The target was a CheW-like domain-containing protein from an unclassified Treponema.

Target sequence: MSGETSSGSVMLVVFAAGDSFMAFDARSVGEVIRVPAITKAYGAPPYVLGVVNLRGRIITVIDLEAKLALNRTEASDPRLLVIEERGGEAVGVYVPALRDVLEVDSSEILPVRADSNGGDADCVIGTLRREDILAAVLDPKRTLAA

Starting minibinder: NRNDEYDSKYMLRRLFRLLESLGAESEGMEEEIERLKEEYEEVIETGDEEAFREMQRKLLEFMRELIKSN

Computed backbone of the complex, before any changes:
């Protein structure tokens, strides 16, 4: 995924998480909605907030900051990013604040390097660098893996 | 069958669906969203790559405004 596109446009959904910004490729994001009522699921891992019924679909909701062990961001514009991966079930990703939807050139996304192990999570595939924003671009499959 | 995920028609459709979901609960923006929808529906049928890119820019700008107005 990262590094496979040597040129061209990438569209990113950017949000706050922890003390920074993060993003998913918009191709993986089916919907961005206000957080509906969540039904708690007992026995689930602590990062699972529960389930929602989205027009008849039962969607598991994951707290991204908890999943990635990040600092808590004040929820100024909480959203559910409905991630739809081929071959997998849709998953709702709770984020505390939506920041932007951007079109960027692939050259603005710097790939993750092995020599910076101390700061990078396994799910980060690149870093968006712009003058007004620095965001970790996440692989949705690795981010949501149990 | 240009079915790669960077086809401009495909990306425009994806962007419009995101706008619809983001805008579904935005009060006071219904008329602007409807105007954008009408324009999108005309543009998507043209097959004109330049018109697709222009429409994409409009949708992105409007989504940014929706996000900031929250």
């Amino acid at each position: 995924m990262s590094g496979e596109t040597s040129s061209g446009s990438v569209m990113l959904v950017v949000f706050a998480a922890g003390d920074s910004f993060m993003a998913f490729d918009a191709r993986s994001v089916g919907e961005v909605i206000r957080v509906p009522a969540i039904t708690k699921a007992y026995g689930a891992p602590p990062y699972v907030l529960g389930v929602v019924n989205l027009r008849g679909r039962i969607i598991t909701v994951i707290d991204l900051e908890a999943k990635l062990a990040l600092n808590r961001t004040e929820a100024s514009d909480p959203r559910l990013l409905v991630i739809e991966e081929r071959g997998g079930e849709a998953v709702g990703v709770y984020v505390p604040a939506l920041r932007d939807v951007l079109e960027v050139d692939s050259s603005e996304i710097l790939p993750v390097r092995a020599d910076s192990n101390g700061g990078d999570a396994d799910c980060v595939i690149g870093t968006l660098r712009r003058e007004d924003i620095l965001a970790a671009v996440l692989d949705p499959k690795r981010t949501l893996a149990a | 069958n240009r079915n790669d995920e960077y086809d401009s028609k495909y990306m425009l459709r994806r962007l419009f669906r995101l706008l619809e979901s983001l805008g579904a609960e935005s009060e006071g923006m219904e008329e602007e969203i409807e105007r954008l929808k009408e324009e999108y529906e005309e543009v998507i049928e043209t097959g004109d790559e330049e018109a697709f890119r222009e429409m994409q820019r409009k949708l992105l700008e409007f989504m940014r405004e929706l996000i900031k107005s929250n």

All structures and outcomes here were computed, not measured.

Trial 1, Y6F+L18M, came out about level with the starting design in the prediction. Both positions lay in the binder's first helix, where neither Y6 nor F6 made lasting contact. L18 had rested against target V29 and E31, while the flexible methionine reached the hydrophobic group of V13, A26, V29 and V32. Binder R14 and Q56 lost hydrogen bonds, possibly offsetting that packing, and the starting design remained the current lead.

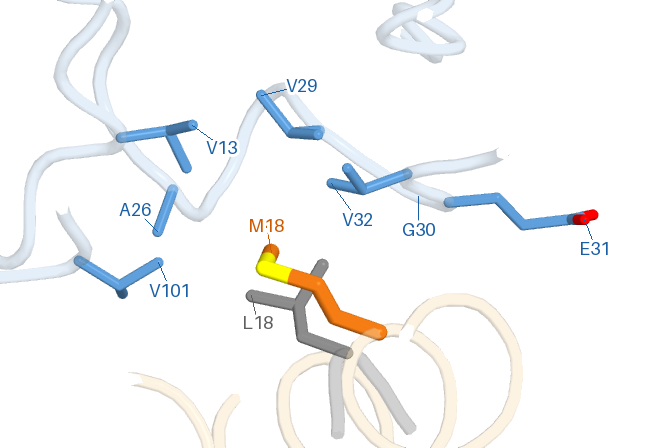
L18M near target V13, A26, V29 and V32, with the old side chain gray, the new one orange and target residues blue. Only one of the repeated predictions is pictured each time, with dashes for its possible hydrogen bonds; only those that persist from model to model count as bonds in the text.

Trial 2, S21Y+M63D, was far less likely to bind, by the model. Binder S21 had sat against target E31 and hydrogen-bonded to the V32 backbone, while M63, in the binder's third helix, touched target V101. The variant could not be placed reliably. A bulky ring near the target backbone or a charge beside a valine could each have been responsible.

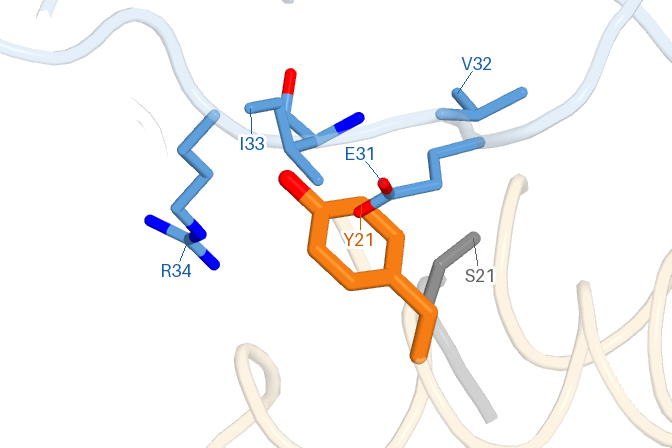
S21Y, overlaid on the earlier pose, near target E31, V32 and I33.

In trial 3, E5D+S21R fell far behind in the prediction, again without a dependable binding position. Binder E5 had no stable contact to lose, so suspicion fell on the long arginine, which may not have fitted where serine met target V32.

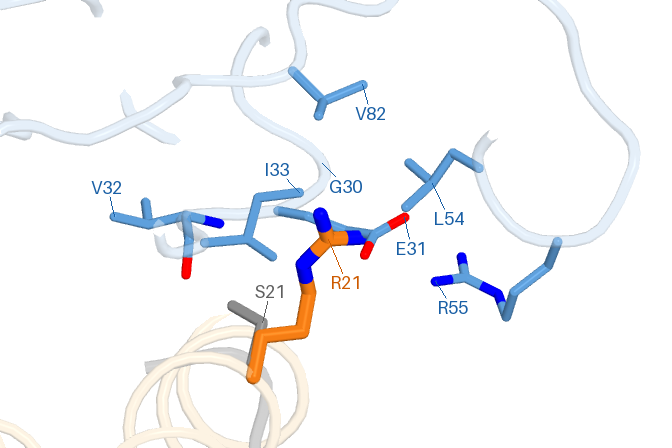
S21R, overlaid on the earlier pose, near target E31, V32 and R55.

Trial 4 combined E5R+L18V+R64V, which the model found much less likely to bind. The mutations shortened the leucine against target V29 and E31 and removed the third-helix arginine that formed a salt bridge with target D100. The resulting complex was uncertain, and the effects could not be separated.

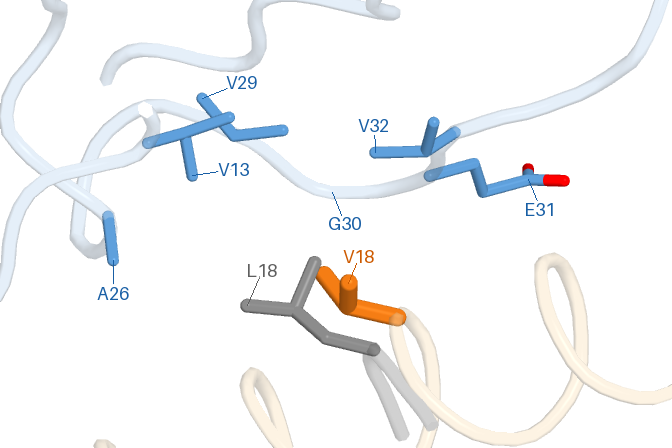
L18V beside target V29, E31 and V32.

E25K+R53K+R64Q, in trial 5, left the prediction essentially unchanged and was not kept. Binder loop residue 25 traded its salt bridge with target R34 for a hydrogen bond through its own backbone. Q64 gave up the bridge to target D100 but bonded to the V101 backbone, and binder residue 53 lost only a faint contact with target E103. Both salt bridges seemed replaceable, at least with hydrogen bonds standing in.

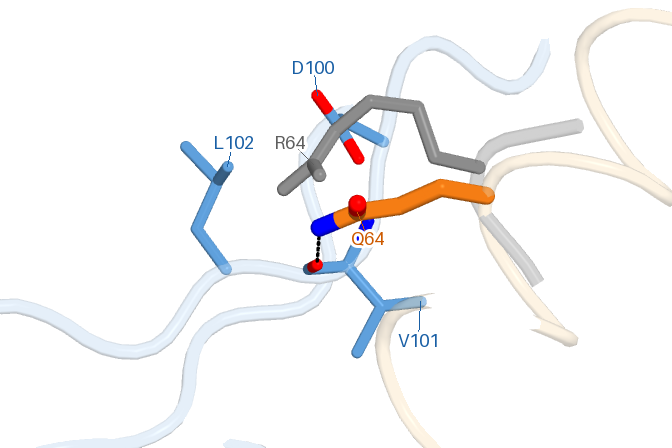
R64Q beside target D100, V101 and L102.

Trial 6, R14L+L18I+M63R, came out far behind in the prediction. Binder R14 had hydrogen-bonded to the backbone of target A26, R27 and V29, which a leucine side chain cannot do. The other mutations reshaped the packing at target V29 and brought a charge toward V101. Any of these could have hurt, and no trustworthy complex emerged to show which.

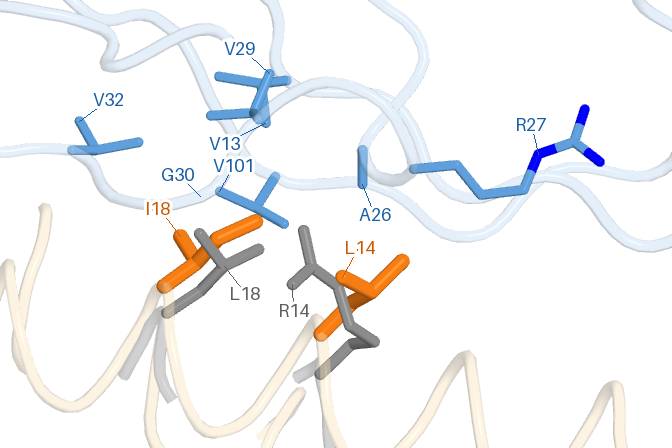
R14L and L18I near target A26, R27 and V29.

With L18K+E25D+Q56H in trial 7, binding became far less likely, by the model, which found no convincing placement. Lysine put a charge where leucine had covered target V29, plausibly a costly exchange. The shorter D25 and the H56 ring may also have disturbed the salt bridge to target R34 and the hydrogen bond to E103.

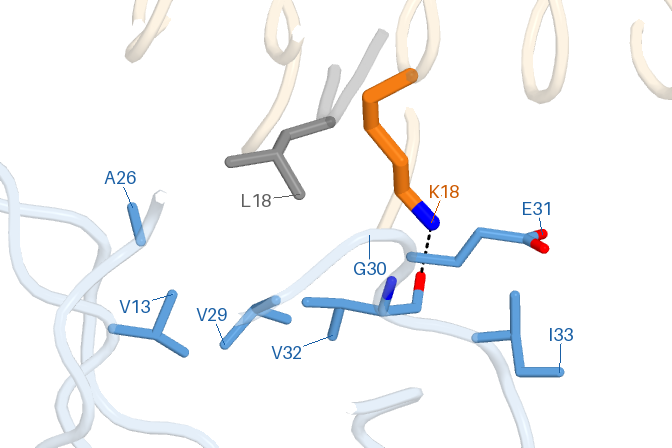
L18K near target V13, V29 and V32.

Trial 8, S21M+N70D, also landed far behind in the prediction, with its binding position unresolved. The binder's terminal N70 had hydrogen-bonded to target D77, which an aspartate could repel. Still, aromatic, charged and now aliphatic replacements for binder S21 had all accompanied large losses, suggesting that small size mattered there.

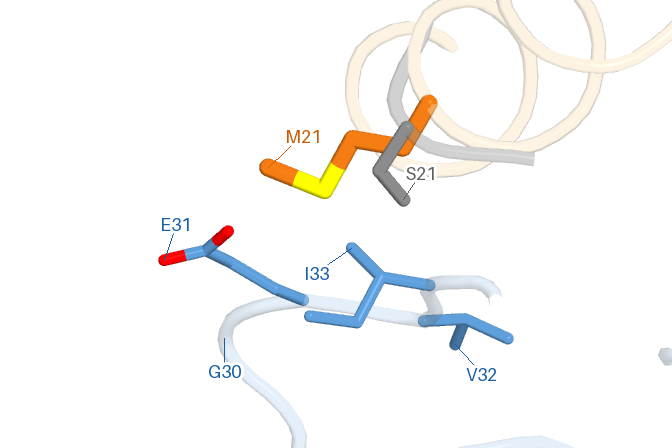
S21M beside target E31, V32 and I33.

Trial 9, L22I+K68H, came out ahead in the prediction and became the current lead. Binder L22 had only grazed target V32, R79 and L98. Isoleucine nestled against the hydrophobic V32 and L98, and its backbone hydrogen-bonded to that of V32. On the third helix, K68 had made no lasting contact, whereas H68 leaned on target R99 and bonded to its backbone. Both helices thus gained a hold on the target's strands, though neither mutation could be credited alone.

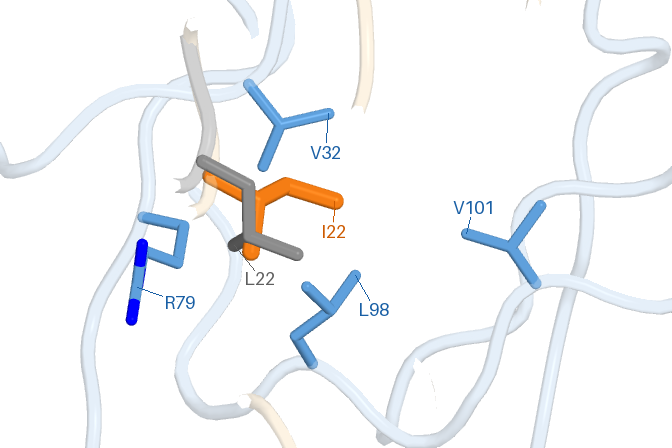
L22I among target V32, R79 and L98.

Trial 10 added E25W+Q56K+L60W and was much less likely to bind, by the model. The new contacts looked reasonable: W25 lay against target R34, and K56 formed a salt bridge with E103. However, W60 met the charged target E103 in place of the hydrophobic M11 and V101 that leucine had covered, and binder L18 and S21 lost some packing. The large rings may have shifted the binder's fit.

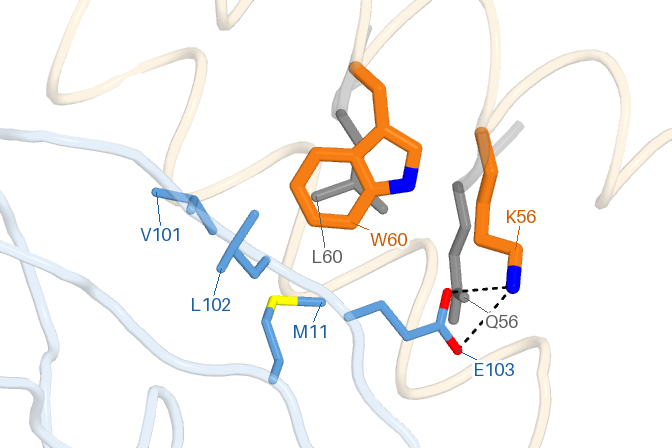
Q56K and L60W near target M11, V101 and E103.

In trial 11, S8A+E25D roughly tied with the current lead in the prediction and was dropped. Binder position 8 had no persistent contact before or after, and E25 by now only brushed target R34, so losing that touch apparently cost little.

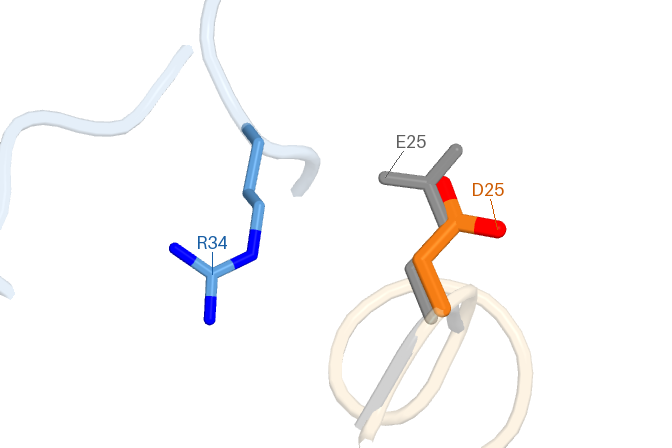
E25D and target R34.

Q56F+L60V put trial 12 far behind in the prediction. Phenylalanine pressed against target M11 and E103, which glutamine had scarcely reached, while the smaller V60 kept target M11 but lost V101. Across the interface, binder I22 lost its backbone bond to target V32 and its packing on L98. A tighter fit at position 56 may have come at the first helix's expense.

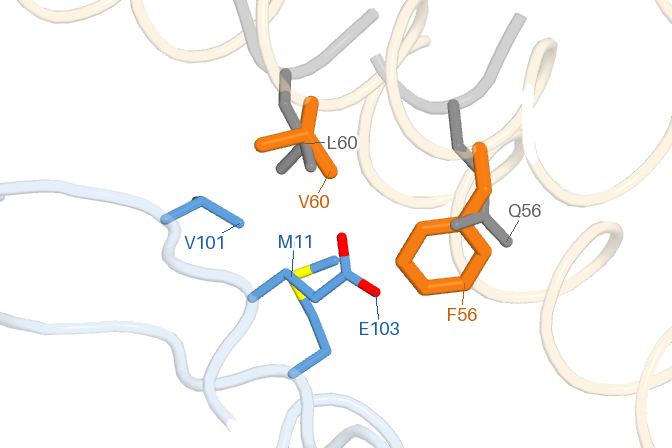
Q56F and L60V beside target M11, V101 and E103.

Trial 13, L15A+R53K+R57H, was more likely to bind, by the model, and all three mutations were carried forward. In the first helix, L15 had only skimmed target M11 and V101, yet the smaller alanine settled against that methionine. Binder R14 regained its bond to the target V29 backbone while losing the one to R27. Binder positions 53 and 57 had no stable contacts before or after, so a closer approach at A15 was a plausible but untested explanation.

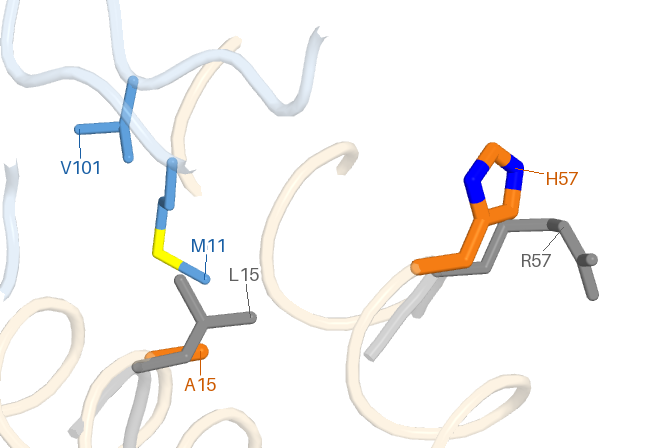
L15A and R57H with target M11 and V101.

Trial 14, E49L+L60V, moved ahead in the prediction and became the current lead. Binder residue 49 made no lasting contact in either form. Position 60 shifted from target M11 and V101 to V101 and E103, while binder L18 gained packing on target V29 and binder R64 on V101. L60V had been part of a large loss in trial 12, but here it kept hold of V101, so its effect may have depended on its neighbors. A contribution from E49L could not be excluded.

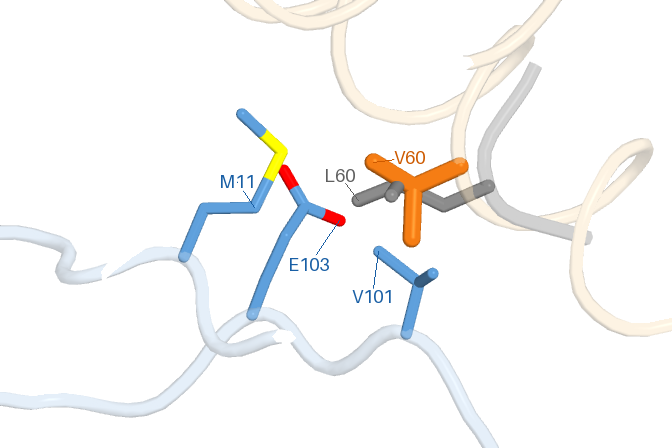
L60V near target M11, V101 and E103.

The model rated trial 15, L18Y+I67M, far less likely to bind and could not settle on a complex. Tyrosine may have been too bulky for leucine's place against target V29 and E31. Methionine also replaced a branched side chain that had fitted along target L98, R99 and D100.

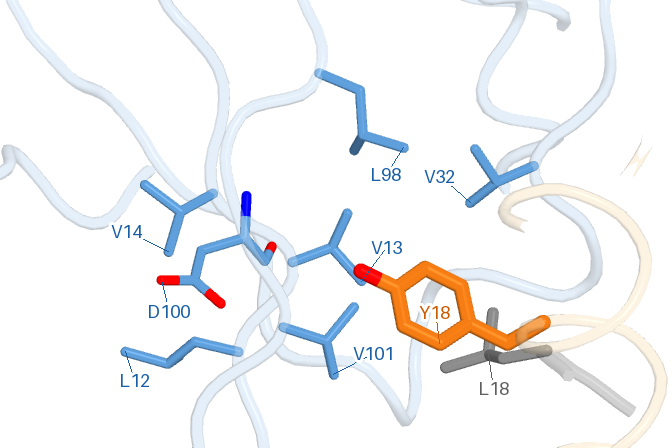
L18Y, overlaid on the earlier pose, near target V13, V32 and V101.

Trial 16, R14Q+R64D, came out behind in the prediction. Q14 still hydrogen-bonded to the target backbone at A26 and V29, but lacked arginine's packing on those residues and target M11. D64 replaced the salt bridge to target D100 with a pairing of negative charges, and binder H68 lost its hydrogen bond to D100. Repulsion and reduced packing probably both contributed.

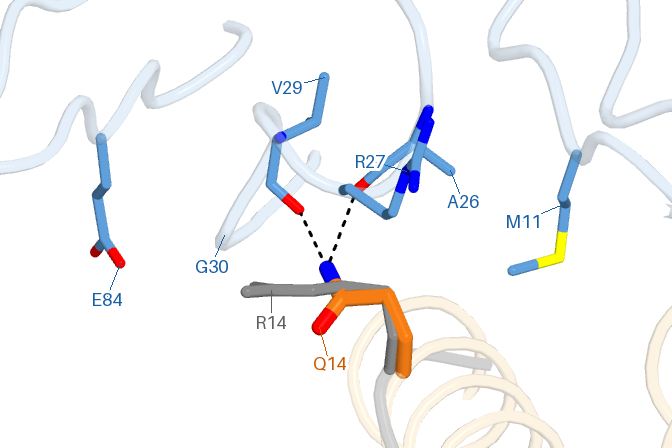
R14Q near target M11, A26 and V29.

In trial 17, L18I+A24L+R64E was less likely to bind, by the model. I18 kept target V29 but lost E31, and binder loop position 24 remained without a stable contact. E64 again set a negative charge beside target D100. Since neutral glutamine had been tolerated in trial 5, repulsion seemed a better explanation than the missing salt bridge alone.

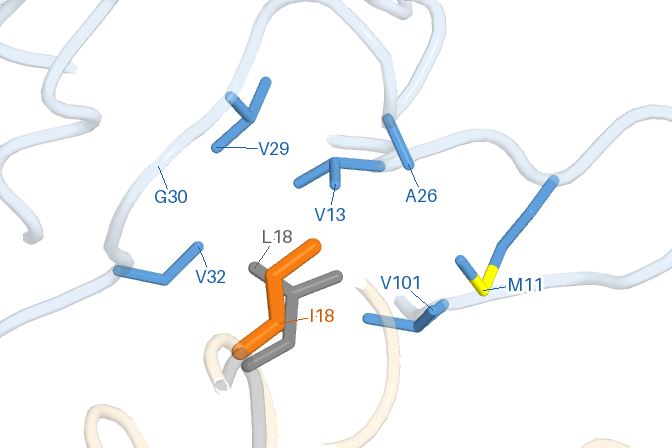
L18I near target V13, V29 and V32.

The best design was therefore the one from trial 14, carrying L15A+L22I+E49L+R53K+R57H+L60V+K68H. It finished far ahead of the start in the prediction, with a confidently modelled interface.

Final sequence: NRNDEYDSKYMLRRAFRLLESIGAESEGMEEEIERLKEEYEEVIETGDLEAFKEMQHKLVEFMRELIHSN

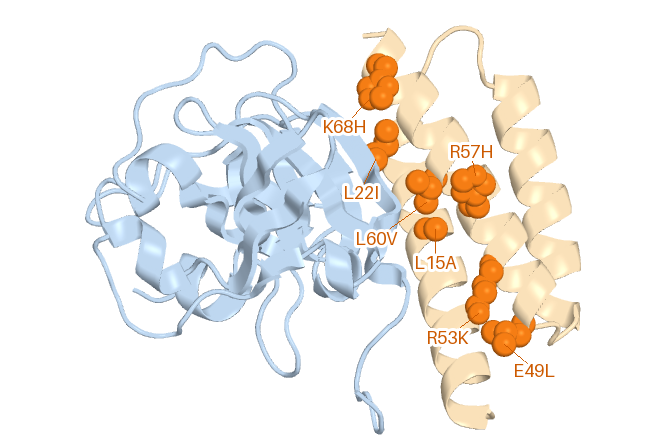
The final complex, with the target pale blue, the binder pale orange and side chains changed from the start as orange spheres.

Against this target, the predictions favored two helices combining snug packing with hydrogen bonds to exposed backbone. On the binder's first helix, that meant a long hydrogen-bond donor, R14, at target V29, a small A15 against target M11, and leucine or methionine at position 18. A small polar S21 and a branched hydrophobic I22 held target V32, while binder R17 formed salt bridges with target E31 and E84.

On the third helix, the predictions favored modest hydrophobic side chains at positions 60 and 67, along the target strand from L98 to E103. Polar residues completed the fit, with binder R64 and H68 at target D100, and binder Q56 and H57 at E103. The features to avoid, all seen only alongside other mutations, were large residues at binder position 21, charged, aromatic or beta-branched residues at 18, large rings at 56 or 60, a charge at 63, and an acid at 64.